# Swaps in a nanobody against the thioesterase PaaI

The target is acyl-coenzyme A thioesterase PaaI from Lachnospiraceae: MDFDLLNKYQKVVEDNPFAAKIGIEILDIRQGYVCAKVKVKKELQNIYGDLHGGCLYTVCDNMAGVAAGSYGCYVTTINGSIQYLKAGRNTEYIVCRATVIKPGKTISAVHVEICDERGMLLNTAEFTFYNLKEKRNHEERRI

The starting nanobody, numbered sequentially along its chain, is: QVQLVESGGGLVQPGRSLRLSCAASGYSGPILLMAWYRQAPGKQRELVASISDEGRAGYADSVKGRFTISRDNGKNTVYLQMNSLKPEDTAVYYCNVDKSDYWGQGTQVTVSS

A model of the two together, with the target as the first chain:
Amino acid sequence: MDFDLLNKYQKVVEDNPFAAKIGIEILDIRQGYVCAKVKVKKELQNIYGDLHGGCLYTVCDNMAGVAAGSYGCYVTTINGSIQYLKAGRNTEYIVCRATVIKPGKTISAVHVEICDERGMLLNTAEFTFYNLKEKRNHEERRI
Amino acid sequence: QVQLVESGGGLVQPGRSLRLSCAASGYSGPILLMAWYRQAPGKQRELVASISDEGRAGYADSVKGRFTISRDNGKNTVYLQMNSLKPEDTAVYYCNVDKSDYWGQGTQVTVSS
């Protein structure tokens, strides 16, 4: 457990108003890996009472970005692909695990899985990030 | 219903050791993170140490090298071994699981001559 990464990236998700509304709690983090939990709330559900597909995508994108950014560069999403495998119905919370598959100098590839509280796989996702080079004008912002 | 029961606190002299334990019950699934917080009078609760279900531990700078967190996943129990105690460690110690809003009564640690 890296407390510096944990504190940094928990603040990043809390400072983003959209991500903050979802309520992402980072539980474990190391370079190239993050595990987070999200309690299901009514505002995260679609018109059928299932977890909203856009919410699941947002959690995956944010956690993939955290995993990629843990190498020290700012990252920006080039591509994200998600497969919705099981509806998030009657789900108390979800667990998201993002793992960097390729920590390239220019491109990072990240695999993401979301499971429910019973360990049932709800979705998989694959993300590609562009690693922004250092020497931005001033502040470092890490995802 | 989740319950957290802390124990092992007491009054000790500086330089001595204590071992805290916390049993979590009423949890229906695996616990992904167990942690110790502390709160001194008039201060906000602060994170002291945490440990993942894979055994990855993290520590606040103020306790690194003196405190060791461990867990027994079979008993859903987390421990805090506190060595070389200082008066600044005086606080009520609380455990927490998965960054939840549920808190136990805590256990008082007092380090004083």

Nothing here is measured; structures and outcomes alike are computed predictions.

## p.Leu33Lys

At a best estimate, does p.Leu33Lys strengthen, weaken or preserve binding?

It weakens predicted binding greatly. Binder Leu33 rests against target Leu27, and with lysine there is no reliable model of the complex. A charge probably suits this hydrophobic contact poorly. The starting sequence remains the working design.

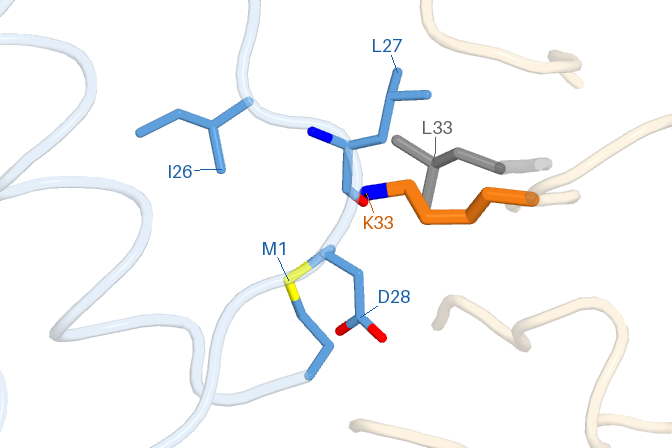
The p.Leu33Lys swap near target Ile26, Leu27 and Asp28, with the old side chain gray, the new one orange and target residues blue. Throughout, dashed lines are the polar contacts of just the one model drawn; the text follows the consensus of the predictions, so the two can differ.

## p.Tyr59Met and p.Asp98Phe

Is the effect of p.Tyr59Met with p.Asp98Phe on predicted affinity positive, negative or null?

Strongly negative, so both are dropped. Binder Tyr59 only grazes target Phe3, while binder Asp98 lies against target Leu27 and forms a salt bridge with Lys37. The candidate cannot be placed with confidence. Losing a polar group beside that lysine may matter, but the swaps are not tested separately.

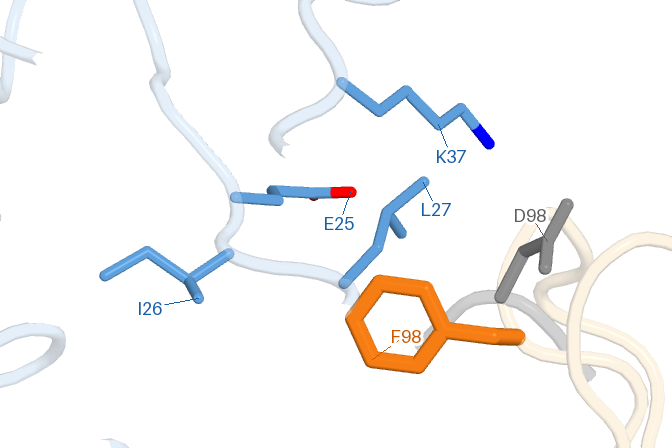
The p.Asp98Phe swap beside target Glu25, Leu27 and Lys37.

## p.Arg56Ser and p.Asp98Asn

Would p.Arg56Ser with p.Asp98Asn be a step backward for this binder?

No, a predicted step forward, and both enter the working design. Binder Arg56 pairs with target Asp28 but also presses against the like-charged Arg30. Serine keeps the contact with target Met1 and hydrogen-bonds to its backbone. Binder Asn98 trades the salt bridge to target Lys37 for a backbone hydrogen bond with it and a hydrogen bond to Tyr93.

Elsewhere, binder Pro30 settles against target Arg118 and Gly119, and binder Ser50 against target Met1, while binder Ser52 loses its hydrogen bond to target Asp28. Less repulsion and new hydrogen bonds may explain the gain, though neither swap can be credited alone.

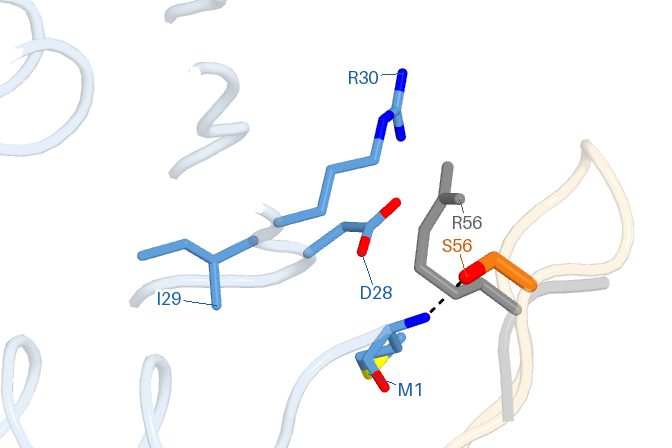
The p.Arg56Ser swap among target Met1, Asp28 and Arg30.

## p.Ser100Gly and p.Tyr102Phe

Excuse the basic question, but what do p.Ser100Gly and p.Tyr102Phe do to affinity?

They leave predicted affinity about the same and are not kept. Binder position 100 brushes target Lys37 either way, and position 102 loses only a faint touch on target Glu92. Both hydroxyls seem dispensable.

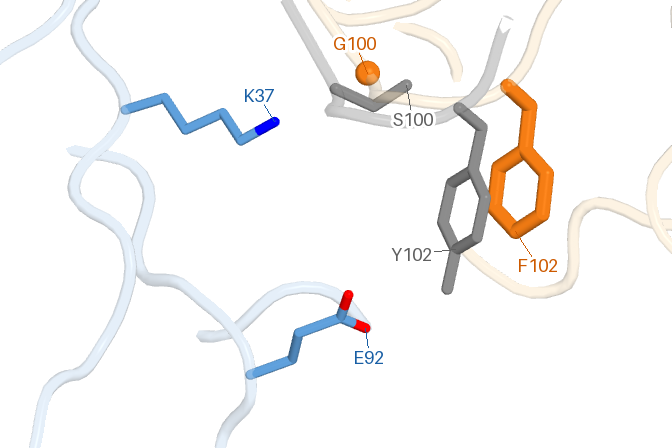
The p.Ser100Gly and p.Tyr102Phe swaps with target Lys37 and Glu92.

## p.Ser52Gln

How would you describe the impact of p.Ser52Gln on binding?

Very negative, by prediction, so serine stays. Binder Ser52 now only skims target Met1 and Asp28, yet glutamine leaves no dependable bound arrangement. Such light contacts do not explain the loss, though a longer side chain may lack room.

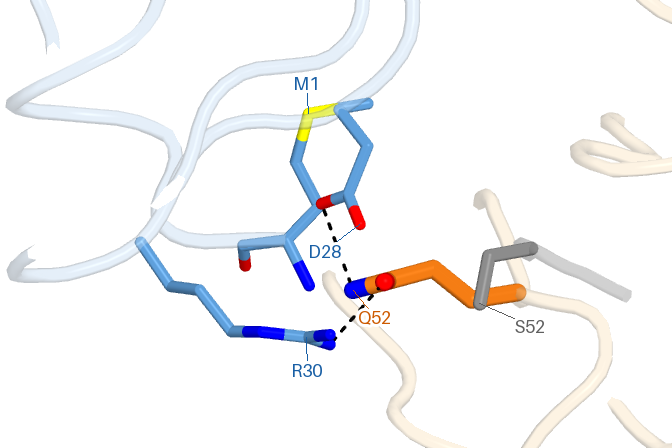
The p.Ser52Gln swap near target Met1, Asp28 and Arg30.

## p.Ser50Asp

Would you estimate that p.Ser50Asp strengthens, weakens or preserves binding?

It sharply weakens modelled binding and is discarded. Binder Ser50 sits against target Met1 and Phe3, and with aspartate the nanobody's placement becomes uncertain. Shielding a carboxylate from water between these nonpolar side chains is probably costly.

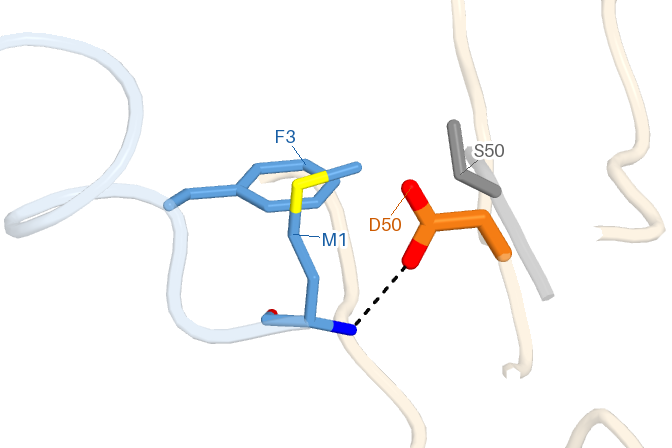
The p.Ser50Asp swap beside target Met1 and Phe3.

## p.Glu54Gly and p.Ser56Ile

Do p.Glu54Gly and p.Ser56Ile have a positive, negative or null effect on affinity?

A large negative one, as computed, so neither is kept. Binder position 54 loses its slight contact with target Arg30. Binder Ile56, lacking serine's hydroxyl, gives up the hydrogen bond to the target Met1 backbone, and binder Ser50 no longer packs against target Met1 and Phe3. Either swap could be loosening this patch.

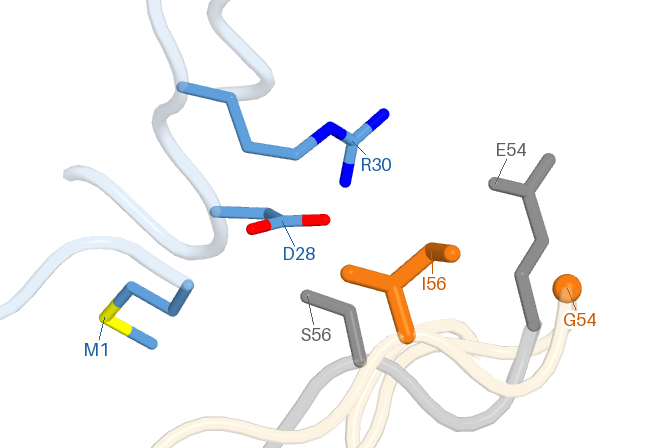
The p.Ser56Ile and p.Glu54Gly swaps with target Met1, Asp28 and Arg30.

## p.Ser50Glu and p.Gly58Asn

Would p.Ser50Glu with p.Gly58Asn set this binder back?

Yes, predicted binding worsens greatly, and both are dropped. Binder position 50 keeps target Phe3 but loses Met1, while position 58 goes from grazing both to resting on Phe3.

The nanobody also shifts. Its Leu33 gains target Phe3, its Ser52 meets target Met1, and its Glu54 hydrogen-bonds to that methionine's backbone. Meanwhile its Pro30 leaves target Arg118 and Gly119, and its Leu32 leaves target Val95. An acid at binder position 50 is again a suspect, though not isolated here.

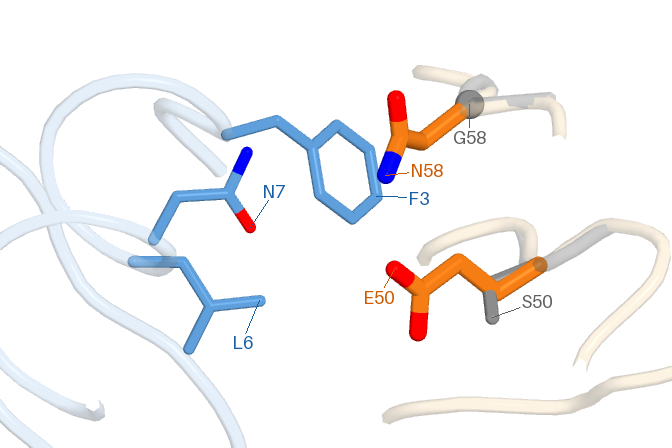
The p.Ser50Glu and p.Gly58Asn swaps near target Phe3, Leu6 and Asn7, with the old binder laid onto the new pose.

## p.Gly58Tyr

Put simply, what does p.Gly58Tyr do to affinity?

It leaves computed affinity roughly alone, so glycine stays. Tyrosine lies against target Phe3, which glycine hardly reaches, and the nanobody shifts with the same gains and losses elsewhere as the previous candidate. The shift alone therefore seems tolerable, perhaps because contact between the rings offsets what is lost.

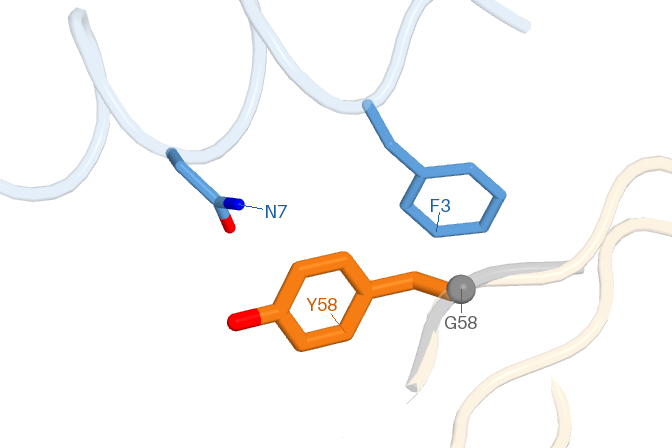
The p.Gly58Tyr swap near target Phe3 and Asn7, with the old binder laid onto the new pose.

## p.Gly58Glu

How would you sum up the impact of p.Gly58Glu on binding?

Heavily negative, by prediction, and it is set aside. Binder Gly58 lightly touches target Met1 and Phe3, whereas glutamate yields no trustworthy complex. Its charge may be unwelcome beside these nonpolar residues and the target's acidic Asp2 and Asp4.

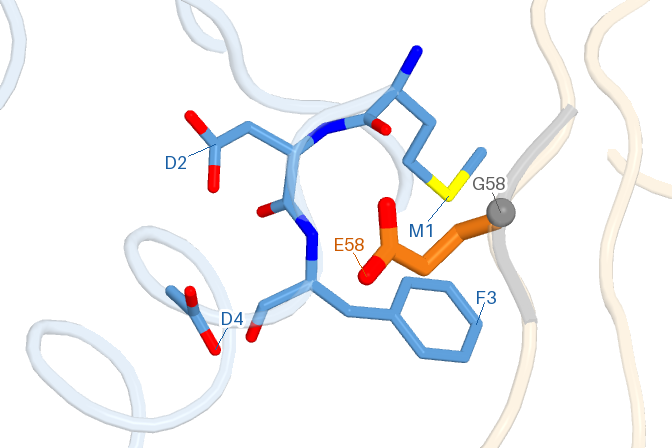
The p.Gly58Glu swap near target Met1, Asp2, Phe3 and Asp4, with the candidate laid onto the earlier design's pose.

## p.Gly58Phe

Is p.Gly58Phe expected to strengthen, weaken or preserve binding?

It roughly preserves predicted binding and is not adopted. Like tyrosine, phenylalanine rests on target Phe3 and moves the nanobody toward Met1 and Phe3 at the expense of target Val95, Arg118 and Gly119. Binder Glu54 also nears the like-charged target Asp28. The similar result suggests that the ring matters more than tyrosine's hydroxyl.

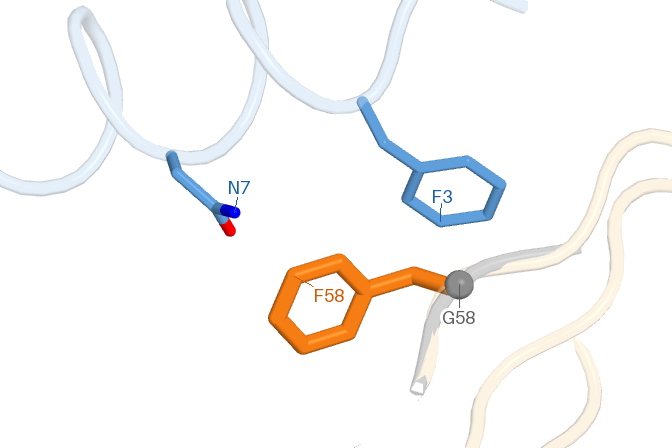
The p.Gly58Phe swap near target Phe3 and Asn7, with the old binder laid onto the new pose.

## p.Pro30Ile

Is the effect of p.Pro30Ile on predicted affinity positive, negative or null?

Positive, and it joins the working design. Binder Pro30 lies against target Arg118 and Gly119. Isoleucine keeps the Arg118 contact and adds a backbone-to-backbone hydrogen bond with target Glu117, which also gains a hydrogen bond from binder Ser28. Proline has no backbone NH and restricts loop shape, so removing it plausibly allows these bonds.

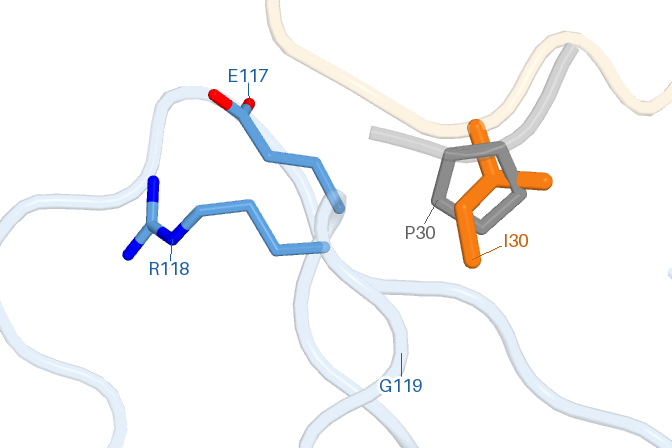
The p.Pro30Ile swap beside target Glu117, Arg118 and Gly119.

## p.Ile30Arg and p.Ala57Thr

Would p.Ile30Arg with p.Ala57Thr be a step backward?

Yes, modelled binding worsens, so neither stays. Binder Arg30 retains isoleucine's contacts with target Glu117 and Arg118, and binder Thr57 turns a faint touch on target Met1 into a bond between backbones. Binder Asp53 gains a salt bridge to target Arg97, but binder Ser28 loses its bond to target Glu117. Repulsion from target Arg118 might outweigh the gains, though the contacts do not settle the cause.

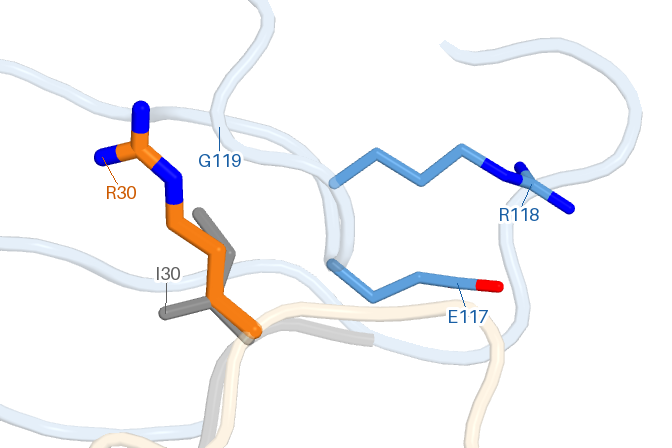
The p.Ile30Arg swap beside target Glu117, Arg118 and Gly119.

## p.Gly58Arg

Forgive a simple question, but what does p.Gly58Arg do to affinity?

It greatly reduces predicted affinity and is dropped. Unlike glycine, arginine packs against target Asp2 and Phe3, forms a salt bridge with Asp28 and bonds to the Ile29 backbone. Binder Tyr59 and Lys64 also engage target Asp2, and binder Asp61 meets target Met1. However, binder Leu33 and Ser50 lose that methionine, and binder Ser28 loses target Glu117. The displaced contacts may be worth more than the new ones.

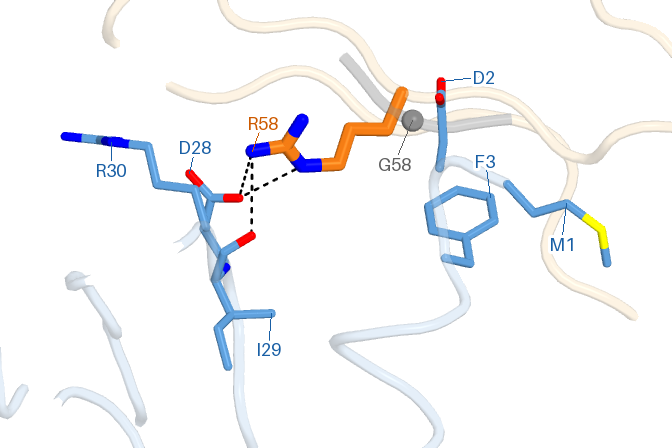
The p.Gly58Arg swap among target Asp2, Phe3, Asp28 and Ile29.

## p.Gly29Ser and p.Tyr59Phe

How would you describe the impact of p.Gly29Ser with p.Tyr59Phe on binding?

Negligible, by prediction, and the working design is unchanged. Where glycine only brushes target Tyr93 and Glu117, binder Ser29 hydrogen-bonds to the first and rests on the second. Binder Tyr27 and Ser28 lose their bonds to those same residues, suggesting an even trade. Binder position 59 still just grazes target Phe3.

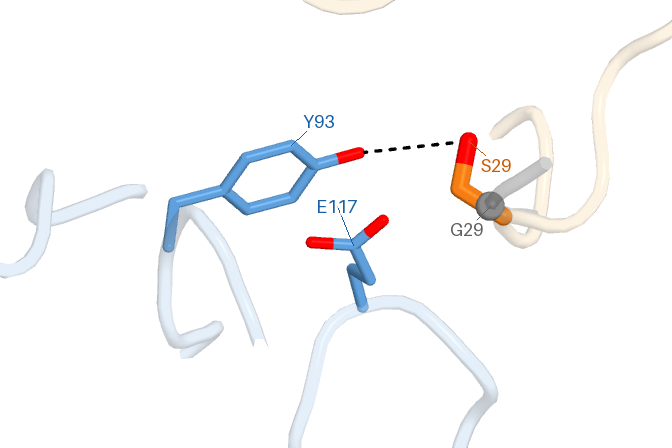
The p.Gly29Ser swap with target Tyr93 and Glu117.

## p.Gly58Leu

By your best estimate, does p.Gly58Leu strengthen, weaken or preserve binding?

It weakens computed binding severely, so glycine remains. Glycine's light contact with target Met1 and Phe3 gives way to a complex that cannot be modelled reliably. Hydrophobicity seems insufficient here, as a branched side chain may not fit where a flat ring can.

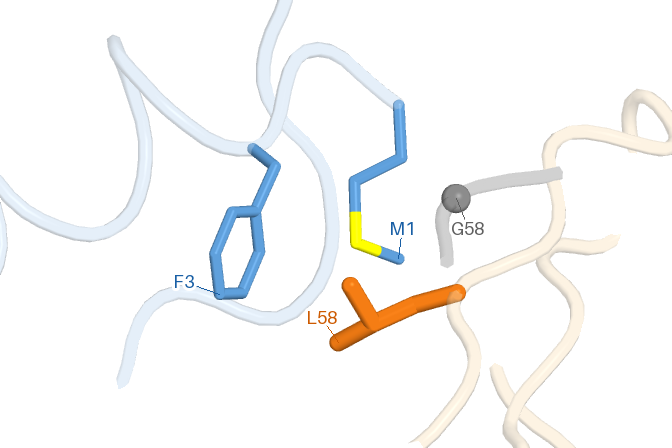
The p.Gly58Leu swap beside target Met1 and Phe3.

## p.Asp101Lys

Is the predicted effect of p.Asp101Lys on affinity positive, negative or null?

Essentially null, and it is not kept. Binder Asp101 forms a salt bridge with target Lys39, while lysine makes no lasting contact. The bridge apparently contributes little, as is common when water competes for both charges.

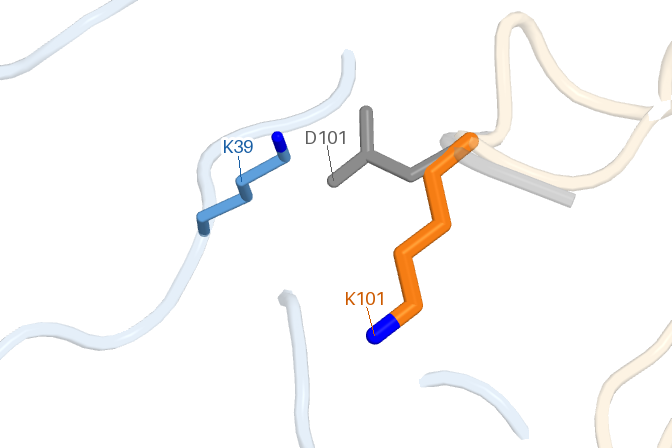
The p.Asp101Lys swap with target Lys39.

## The design with p.Pro30Ile, p.Arg56Ser and p.Asp98Asn

Which candidate comes out best overall?

The one carrying these three swaps, which is predicted to bind far better than the start and has a confidently modelled interface: QVQLVESGGGLVQPGRSLRLSCAASGYSGIILLMAWYRQAPGKQRELVASISDEGSAGYADSVKGRFTISRDNGKNTVYLQMNSLKPEDTAVYYCNVNKSDYWGQGTQVTVSS

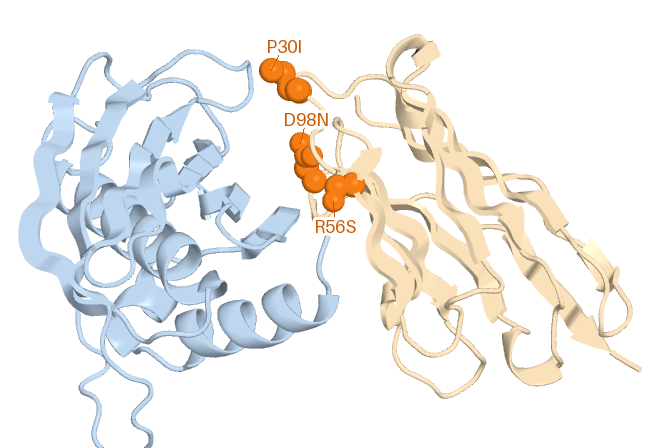
The whole final complex, with the target pale blue, the binder pale orange and the side chains from p.Pro30Ile, p.Arg56Ser and p.Asp98Asn as orange spheres.

What does this target want from a binder?

The predictions favor a nonpolar center, with binder Leu32 on target Leu27 and Val95, binder Leu33 on target Met1 and Leu27, and binder Leu47 on target Phe3. Beside target Met1, they favor small, neutral serines at binder positions 50, 52 and 56.

Around that center they favor hydrogen bonds. Binder Ser28 and the Ile30 backbone hold target Glu117, binder Tyr27 and Asn98 hold target Tyr93, and binder Asn98 and Lys99 make backbone bonds to target Lys37.

They disfavor lysine at binder position 33, acids at 50 and glutamine at 52. At binder position 58, glycine suffices and aromatic rings are tolerated, while glutamate, arginine and leucine fare much worse. Salt bridges alone are a poor guide, since candidates here gain them and decline, or lose them at no predicted cost.